The target is a Myb-like domain-containing protein from flowering plants (Mesangiospermae), and the sequence shown may be just one domain of it.

Target sequence: MSSSQSQGSTGTWTAKQNKAFEKALAVYDMDTPDRWSNIAKAVGGNKTAEEVKRHYDILVHDILFIESGGVPFPNYKDH

The binder is an antibody Fv, with its heavy and light chains each numbered sequentially.

Starting design: VH: QVQLTESGPGLVAPSQSLSITCTVSGFSLSILGMHWVRQPPGKGLEWLVVIIFDGDTYYNSALKSRLSISKDNSKSQVFLKMNSLQTDDTAMYYCARLAGTNYWGQGTTLTVSS VL: DIELTQSPATLSVTPGDSVSLSCRASQSISKFLHWYQQKSHESPRLLIKYASTLESGIPSRFSGSGSGTDFTLSINSVETEDFGMYFCQQANTLIRTFGGGTKLEIK

Computed backbone of the complex, before any changes:
Amino acid sequence: MSSSQSQGSTGTWTAKQNKAFEKALAVYDMDTPDRWSNIAKAVGGNKTAEEVKRHYDILVHDILFIESGGVPFPNYKDH
Amino acid sequence: QVQLTESGPGLVAPSQSLSITCTVSGFSLSILGMHWVRQPPGKGLEWLVVIIFDGDTYYNSALKSRLSISKDNSKSQVFLKMNSLQTDDTAMYYCARLAGTNYWGQGTTLTVSS
Amino acid sequence: DIELTQSPATLSVTPGDSVSLSCRASQSISKFLHWYQQKSHESPRLLIKYASTLESGIPSRFSGSGSGTDFTLSINSVETEDFGMYFCQQANTLIRTFGGGTKLEIK
Repeated sequence: MSSSQSQGSTGTWTAKQNKAFEKALAVYDMDTPDRWSNIAKAVGGNKTAEEVKRHYDILVHDILFIESGGVPFPNYKDH
Repeated sequence: QVQLTESGPGLVAPSQSLSITCTVSGFSLSILGMHWVRQPPGKGLEWLVVIIFDGDTYYNSALKSRLSISKDNSKSQVFLKMNSLQTDDTAMYYCARLAGTNYWGQGTTLTVSS
Repeated sequence: DIELTQSPATLSVTPGDSVSLSCRASQSISKFLHWYQQKSHESPRLLIKYASTLESGIPSRFSGSGSGTDFTLSINSVETEDFGMYFCQQANTLIRTFGGGTKLEIK
């Protein structure tokens, strides 16, 4: 059951938000306590830890697809 | 197992350029970034630069005009270049991960001497 | 830039003593502070991450505390292999900062 309120588009990330996300990934790595919450604070725009984690999972998938020799479709706008 | 290995020229004359390579195994440079740190003999650690996964770079402001960093993800290598070397650039140079995921190479010594 | 000030510069102690090393940040870095040990001719070795989390493989006589601007590394009952340099490092920003170091030496 979805909440009665959706705070903005969860699939839309601005260029500024994506840049903040990339910088925060360089600060907060896999061993950082509360990693996704810290990244969400850095990104702003009411992005949640869950949205940030999902955004990261897409990024990792795209990187692994490239490393396997595939050609990923850009999909940051849809997520 | 993560391993970081620096290689460089050892001895360089003043006014020349440094070029050193960090070879990485055990994680992907496409996902994670890399830092460079130096340590002059008998002195403390000085952070130099980071290259993050997307290729963006951030430099120690005092050294920015002389530093450049690049990487080749397919070769798992990071490259540090420093121009206009002086004797006070003599130091051990390390590549490193500096977060909770924390790894240091063994370092490579640079001596800048006539 | 975030400056880290370590004190004292040198600590002379006898094995078995307990000691505390101080690291002060010029602005809040929350808990994003790491402590390193460095022995002669070796790379730095992580001891404590995120102010208080003991790194795997590090003896439990090492502990860390603090948040914000004031941080402490404690060594309970110093052993002979503990002598060397100790550095703190902030990890709150892309640009990292190291303290100037504390030398722990035998009295």

The site takes in a helical stretch of the target from K19 to V27, the loop from Y28 to P33, helical residues N38 and L59 to E67, and the C-terminal tail. None of these antibodies has been made or assayed, so every structure and binding effect is a prediction. Each mutant is built on, and compared with, the best design so far, called the baseline. At first this is the starting design, which the model cannot place reliably on the target.

What does light I95→P do in CDR-L3? Predicted affinity decreases, and the starting design remains the baseline. Neither version settles into a dependable binding position, so there are no contacts to explain the drop.

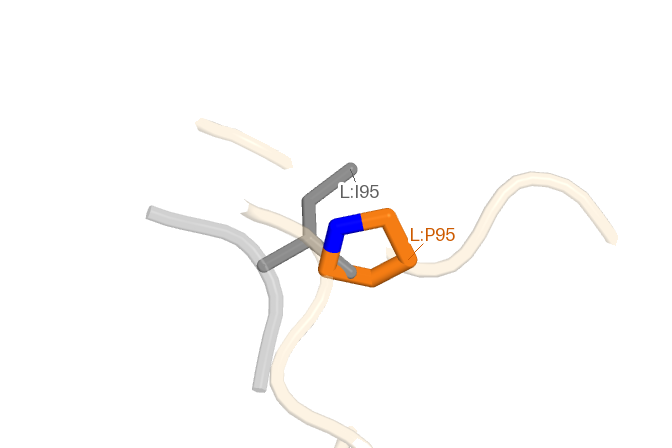
Light I95→P, with the old binder laid onto the new pose and no target residue near enough to draw; close-ups show old side chains in gray, new ones in orange and target residues in blue. Only one of the repeated predictions is pictured each time, with dashes for its possible hydrogen bonds; only those that persist from model to model count as bonds in the text.

How does heavy G33→P fare in CDR-H1? Computed binding goes up, and this mutant becomes the baseline. The antibody now has a well-defined position, with the proline resting against target A26. Replacing flexible glycine with a rigid ring may steady the loop while giving the small alanine a nonpolar partner.

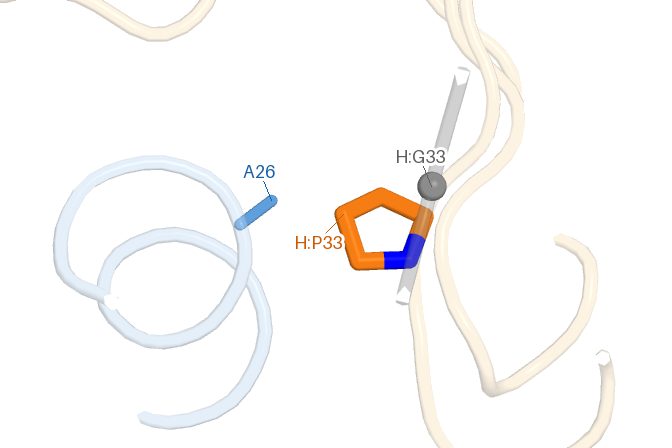
Heavy G33→P beside target A26.

What happens with heavy G100→V + light L94→F? Predicted affinity is far lower, and both changes are dropped. In the baseline, heavy G100 in CDR-H3 makes a backbone hydrogen bond to target D29, and light L94 in CDR-L3 lies against target K23, A26 and V27. The mutant has no reliable placement. Valine may distort the loop or phenylalanine may crowd the helix, but their effects cannot be separated.

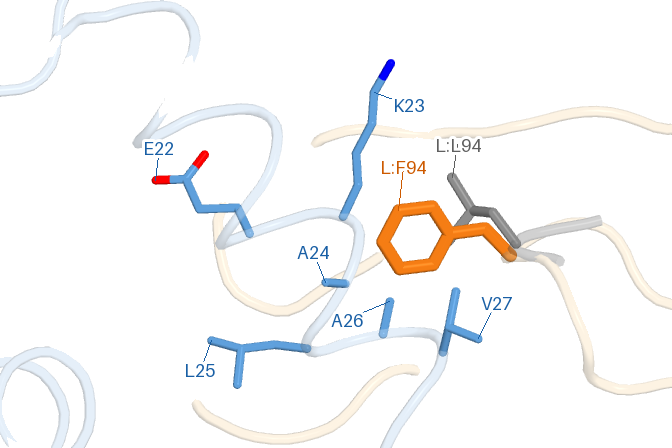
Light L94→F near target E22 to V27, with the mutant laid onto the earlier design's pose.

And heavy S28→D + light T93→N + light L94→F? This mutant is expected to be a much weaker binder, with an uncertain position, so the baseline stays. Heavy S28 in CDR-H1 had hydrogen-bonded to target E67, which could repel an aspartate. Light T93 had only grazed target V27. Light L94→F again disturbs a contact with the helix and is a suspect, though it is never tried alone.

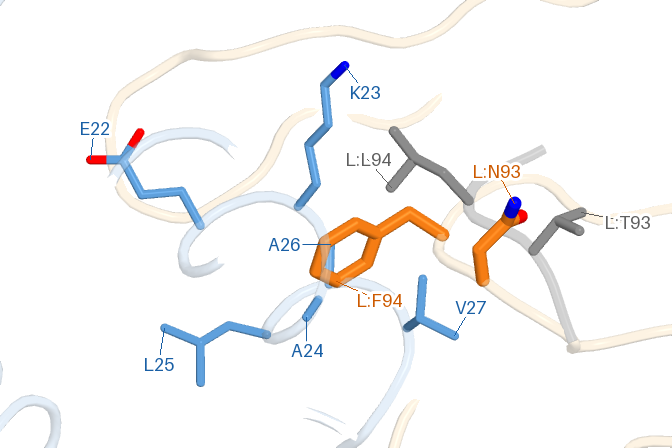
Light L94→F + light T93→N near target E22 to V27, with the mutant laid onto the earlier design's pose.

Where does heavy S30→G + heavy G100→K lead? Computed binding goes down sharply, the placement becomes doubtful, and neither change is kept. Glycine lacks the hydroxyl with which heavy S30 can hydrogen-bond to target E67. Lysine might seem to suit target D29, but heavy G100 bonds to it through the backbone, perhaps in a geometry that disfavors any side chain. Either change could be responsible.

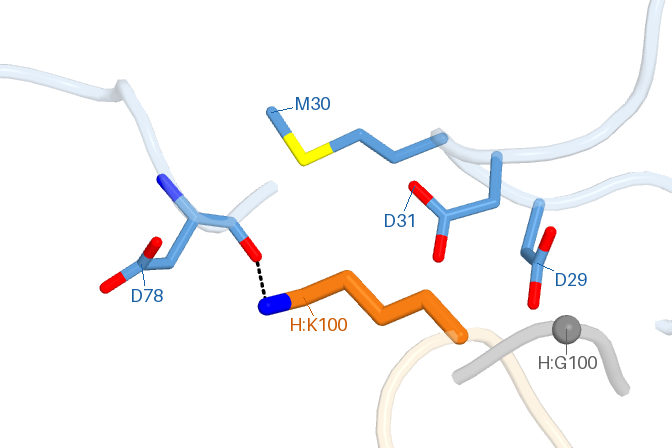
Heavy G100→K with target D29, M30, D31 and D78.

What is the effect of heavy I52→V in CDR-H2? Predicted affinity decreases greatly, so isoleucine stays. It packs against target E22 and A26, whereas the valine mutant cannot be positioned with confidence. Valine is just one carbon smaller, which suggests that this spot needs enough nonpolar bulk to reach the helix.

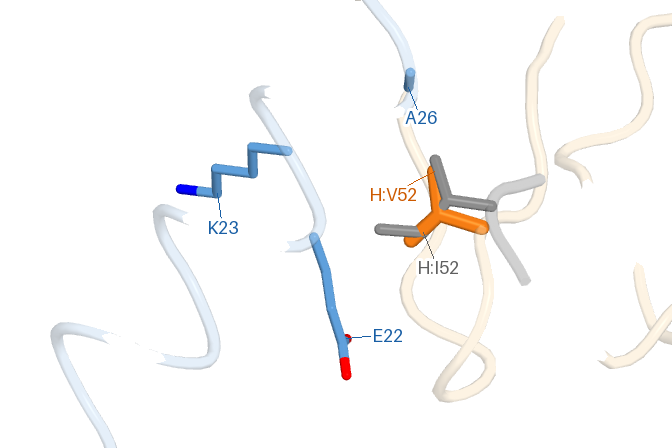
Heavy I52→V with target E22, K23 and A26.

How does heavy I31→L + heavy Y58→E + heavy T101→R compare? It is superior by the score, and all three changes enter the baseline. Heavy L31 keeps the isoleucine's hydrophobic contact with target V60 and I63 and trades L64 for H79. Heavy E58 gives up the tyrosine's packing on target K23, and heavy R101 loses the threonine's hydrogen bonding to D29, only brushing D31.

Elsewhere, heavy D56 comes to rest on target K19, while light R96 loses its hydrogen bond to the A26 backbone. These mixed contacts do not clearly explain the gain or single out one change.

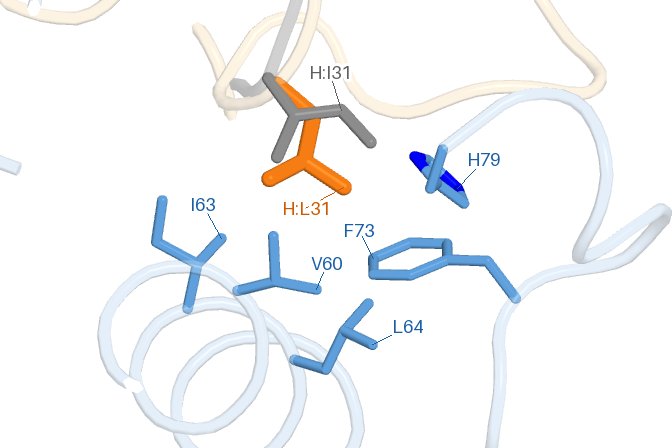
Heavy I31→L among target V60, I63, L64, F73 and H79.

What comes of heavy S28→I + light K49→L + light Y50→V? Predicted affinity is much lower, no dependable pose remains, and the baseline stands. Heavy S28 had hydrogen-bonded to target E67, and light K49, a framework residue, had formed a salt bridge with D31. Light Y50 in CDR-L2 had hydrogen-bonded to target D29 and T32 and packed along D31 to P33. Aliphatic side chains cannot make these polar bonds, a plausible cause of the decline.

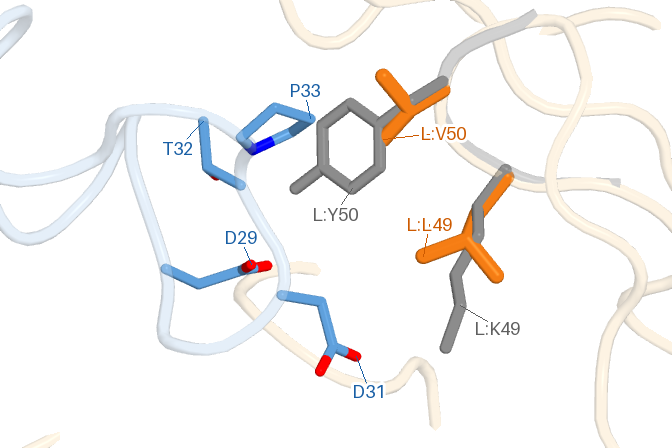
Light Y50→V + light K49→L near target D29, D31, T32 and P33, with the mutant laid onto the earlier design's pose.

What about heavy F53→R + heavy A99→G? Predicted affinity increases, making this the new baseline. In CDR-H2, the phenylalanine had packed on target E22 and L25. The arginine lies against E22 and L59 and forms a salt bridge with E22, so it offers both a long packing surface and a complementary charge.

Heavy G99 only skims target D29, where alanine had packed, but heavy R101 now makes a backbone hydrogen bond to D29 and contacts M30. Heavy L32 gains contact with target D78, while light Y50 loses its bond to D29 and its packing on D31. The salt bridge and a shift in CDR-H3 may both contribute.

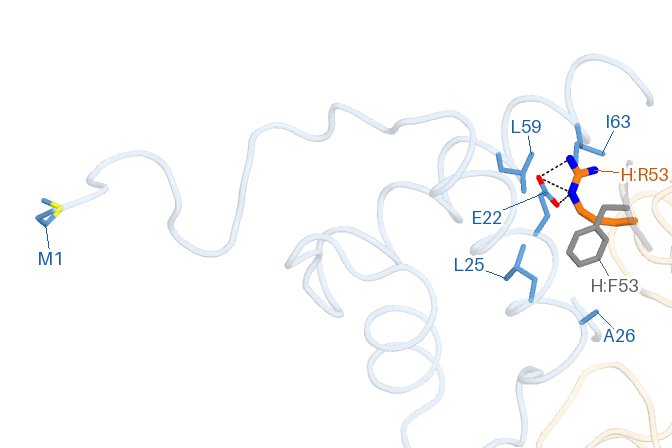
Heavy F53→R with target M1, E22, L25, A26, L59 and I63.

Does heavy L32→N make a difference? Computed binding is about the same, and leucine is retained. Asparagine loses the packing on target D78 and H79, while light Y50 regains its contacts with D29 and D31. The two effects may offset each other, or this tail contact may be worth little.

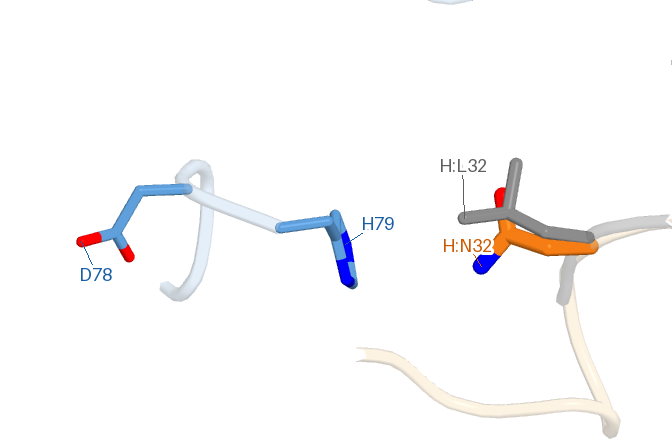
Heavy L32→N beside target D78 and H79.

What follows from light N92→S in CDR-L3? Predicted affinity is essentially unchanged, as is the baseline. Both residues merely brush target V27 and Y28, which fits a peripheral position. Heavy D56 stops packing on target K19 at no evident cost.

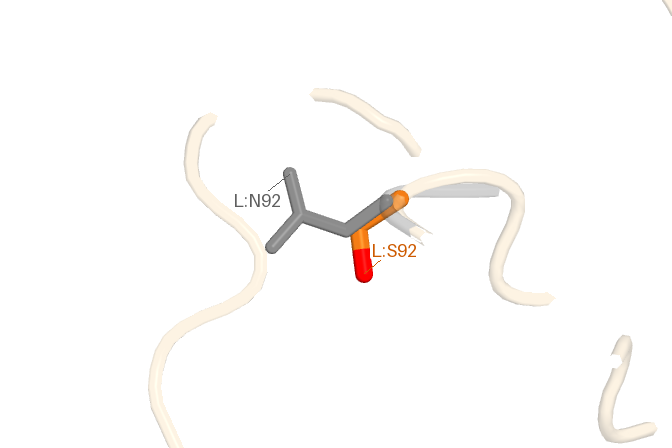
Light N92→S, with no target residue near enough to draw.

How does heavy I52→L + heavy T57→A turn out? It is about level by the score and is not carried forward. Isoleucine at heavy 52 now touches target E22, K23 and A26, while leucine touches only K23. Heavy 57 has no persistent target contact in either form, and heavy D56 again loses its packing on K19. Leucine preserves the bulk that valine lacked, which may explain the tolerance, although the baseline has also changed since then.

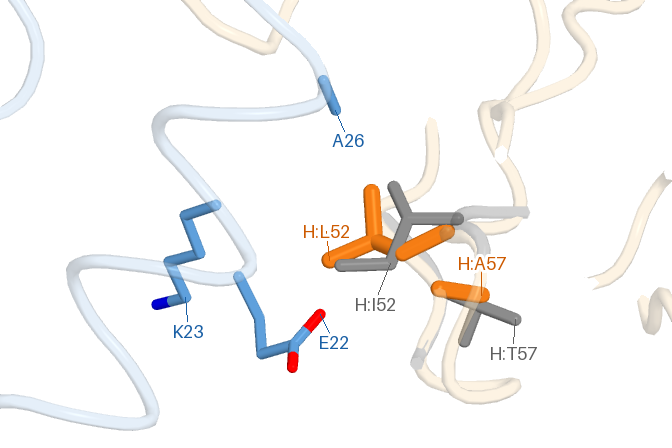
Heavy I52→L + heavy T57→A with target E22, K23 and A26.

What does heavy L31→G + heavy E58→Y bring? A weaker binder is expected, so the baseline holds. Glycine abandons target V60, I63 and H79, heavy L32 loses D78 and H79, and heavy D56 stops packing on K19. In return, the restored tyrosine packs on target K23, light F32 reaches N38, and light Y50 recovers D29 and D31. Uncovering the hydrophobic patch probably outweighs these gains, though neither change is isolated.

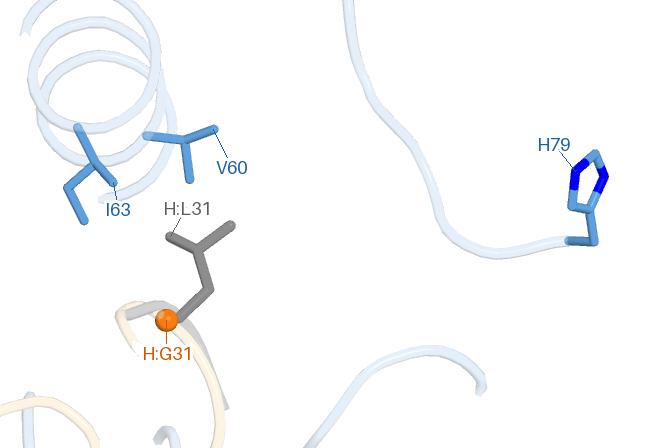
Heavy L31→G with target V60, I63 and H79.

What is the result of heavy L31→Y + light Y50→I? Computed binding goes down steeply, and both changes are discarded. Heavy Y31 keeps the leucine's partners and adds target L64 and Y76. Light I50 retains only target P33, losing the hydrogen bond and packing with T32. That loss may be the cause, or the larger ring at heavy 31 may fit poorly despite touching more of the target.

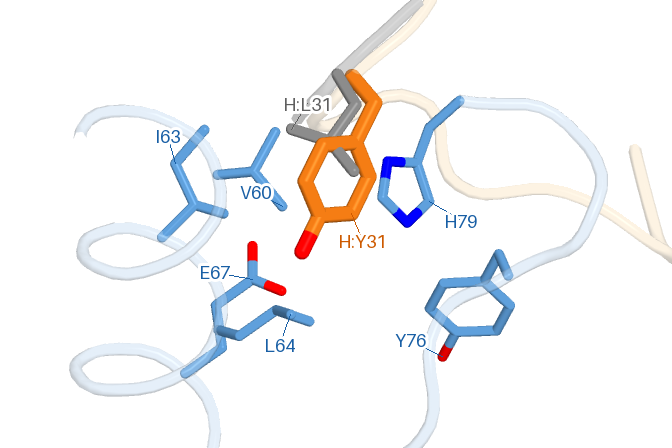
Heavy L31→Y among target V60, I63, L64, E67, Y76 and H79.

How does heavy T57→A + light K31→S + light N92→S perform? Predicted affinity hardly moves, and the baseline is kept. Heavy 57 and light 31 have no lasting target contact before or after, and light 92 still just grazes target V27 and Y28. Heavy D56 loses its packing on K19, again without apparent penalty.

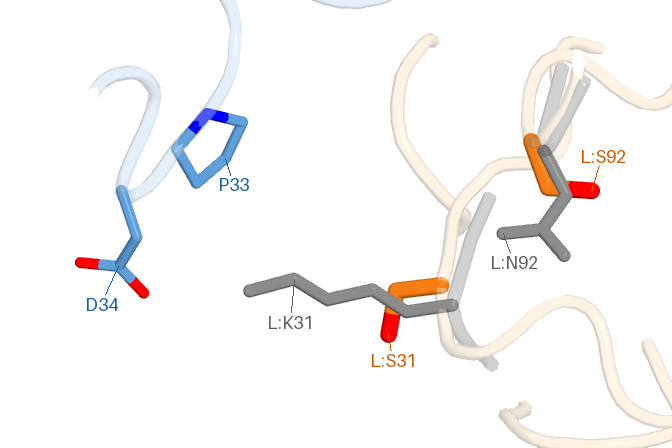
Light N92→S + light K31→S near target P33 and D34.

The best design overall carries heavy I31→L + G33→P + I52-adjacent F53→R + Y58→E + A99→G + T101→R, with the light chain unchanged. Its predicted affinity is far higher than that of the starting design, and its interface is modelled with confidence.

Final design: VH: QVQLTESGPGLVAPSQSLSITCTVSGFSLSLLPMHWVRQPPGKGLEWLVVIIRDGDTEYNSALKSRLSISKDNSKSQVFLKMNSLQTDDTAMYYCARLGGRNYWGQGTTLTVSS VL: DIELTQSPATLSVTPGDSVSLSCRASQSISKFLHWYQQKSHESPRLLIKYASTLESGIPSRFSGSGSGTDFTLSINSVETEDFGMYFCQQANTLIRTFGGGTKLEIK

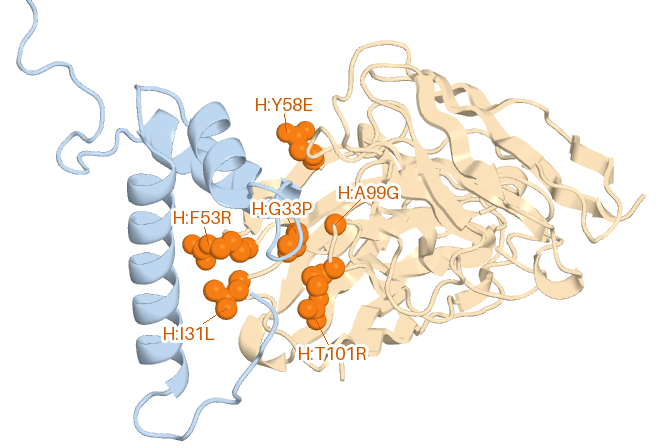
The final complex, with the target in pale blue, the binder in pale orange and side chains that differ from the start as orange spheres.

On the helix around target A26, the predictions favor compact nonpolar packing: proline at heavy 33, isoleucine or leucine at heavy 52, and leucine at light 94. Target V60 and I63 appear to suit a medium aliphatic residue at heavy 31. Complementary charges surround these patches in the final model, with heavy R53 pairing with target E22, heavy D54 and D56 with K19, heavy R97 with D78, and light K49 with D31. Backbone hydrogen bonds from heavy G100 and R101 hold target D29, light Y50 engages T32 and P33, and heavy S30 bonds to E67.

The predictions argue against valine at heavy 52 and, in the starting design, proline at light 95. On weaker evidence from combined changes, they also disfavor a side chain at heavy 100, phenylalanine at light 94, glycine or tyrosine at heavy 31, and replacing heavy S28, heavy S30, light K49 or light Y50. The changes tried at heavy 32 and 57 and light 31 and 92 make little predicted difference.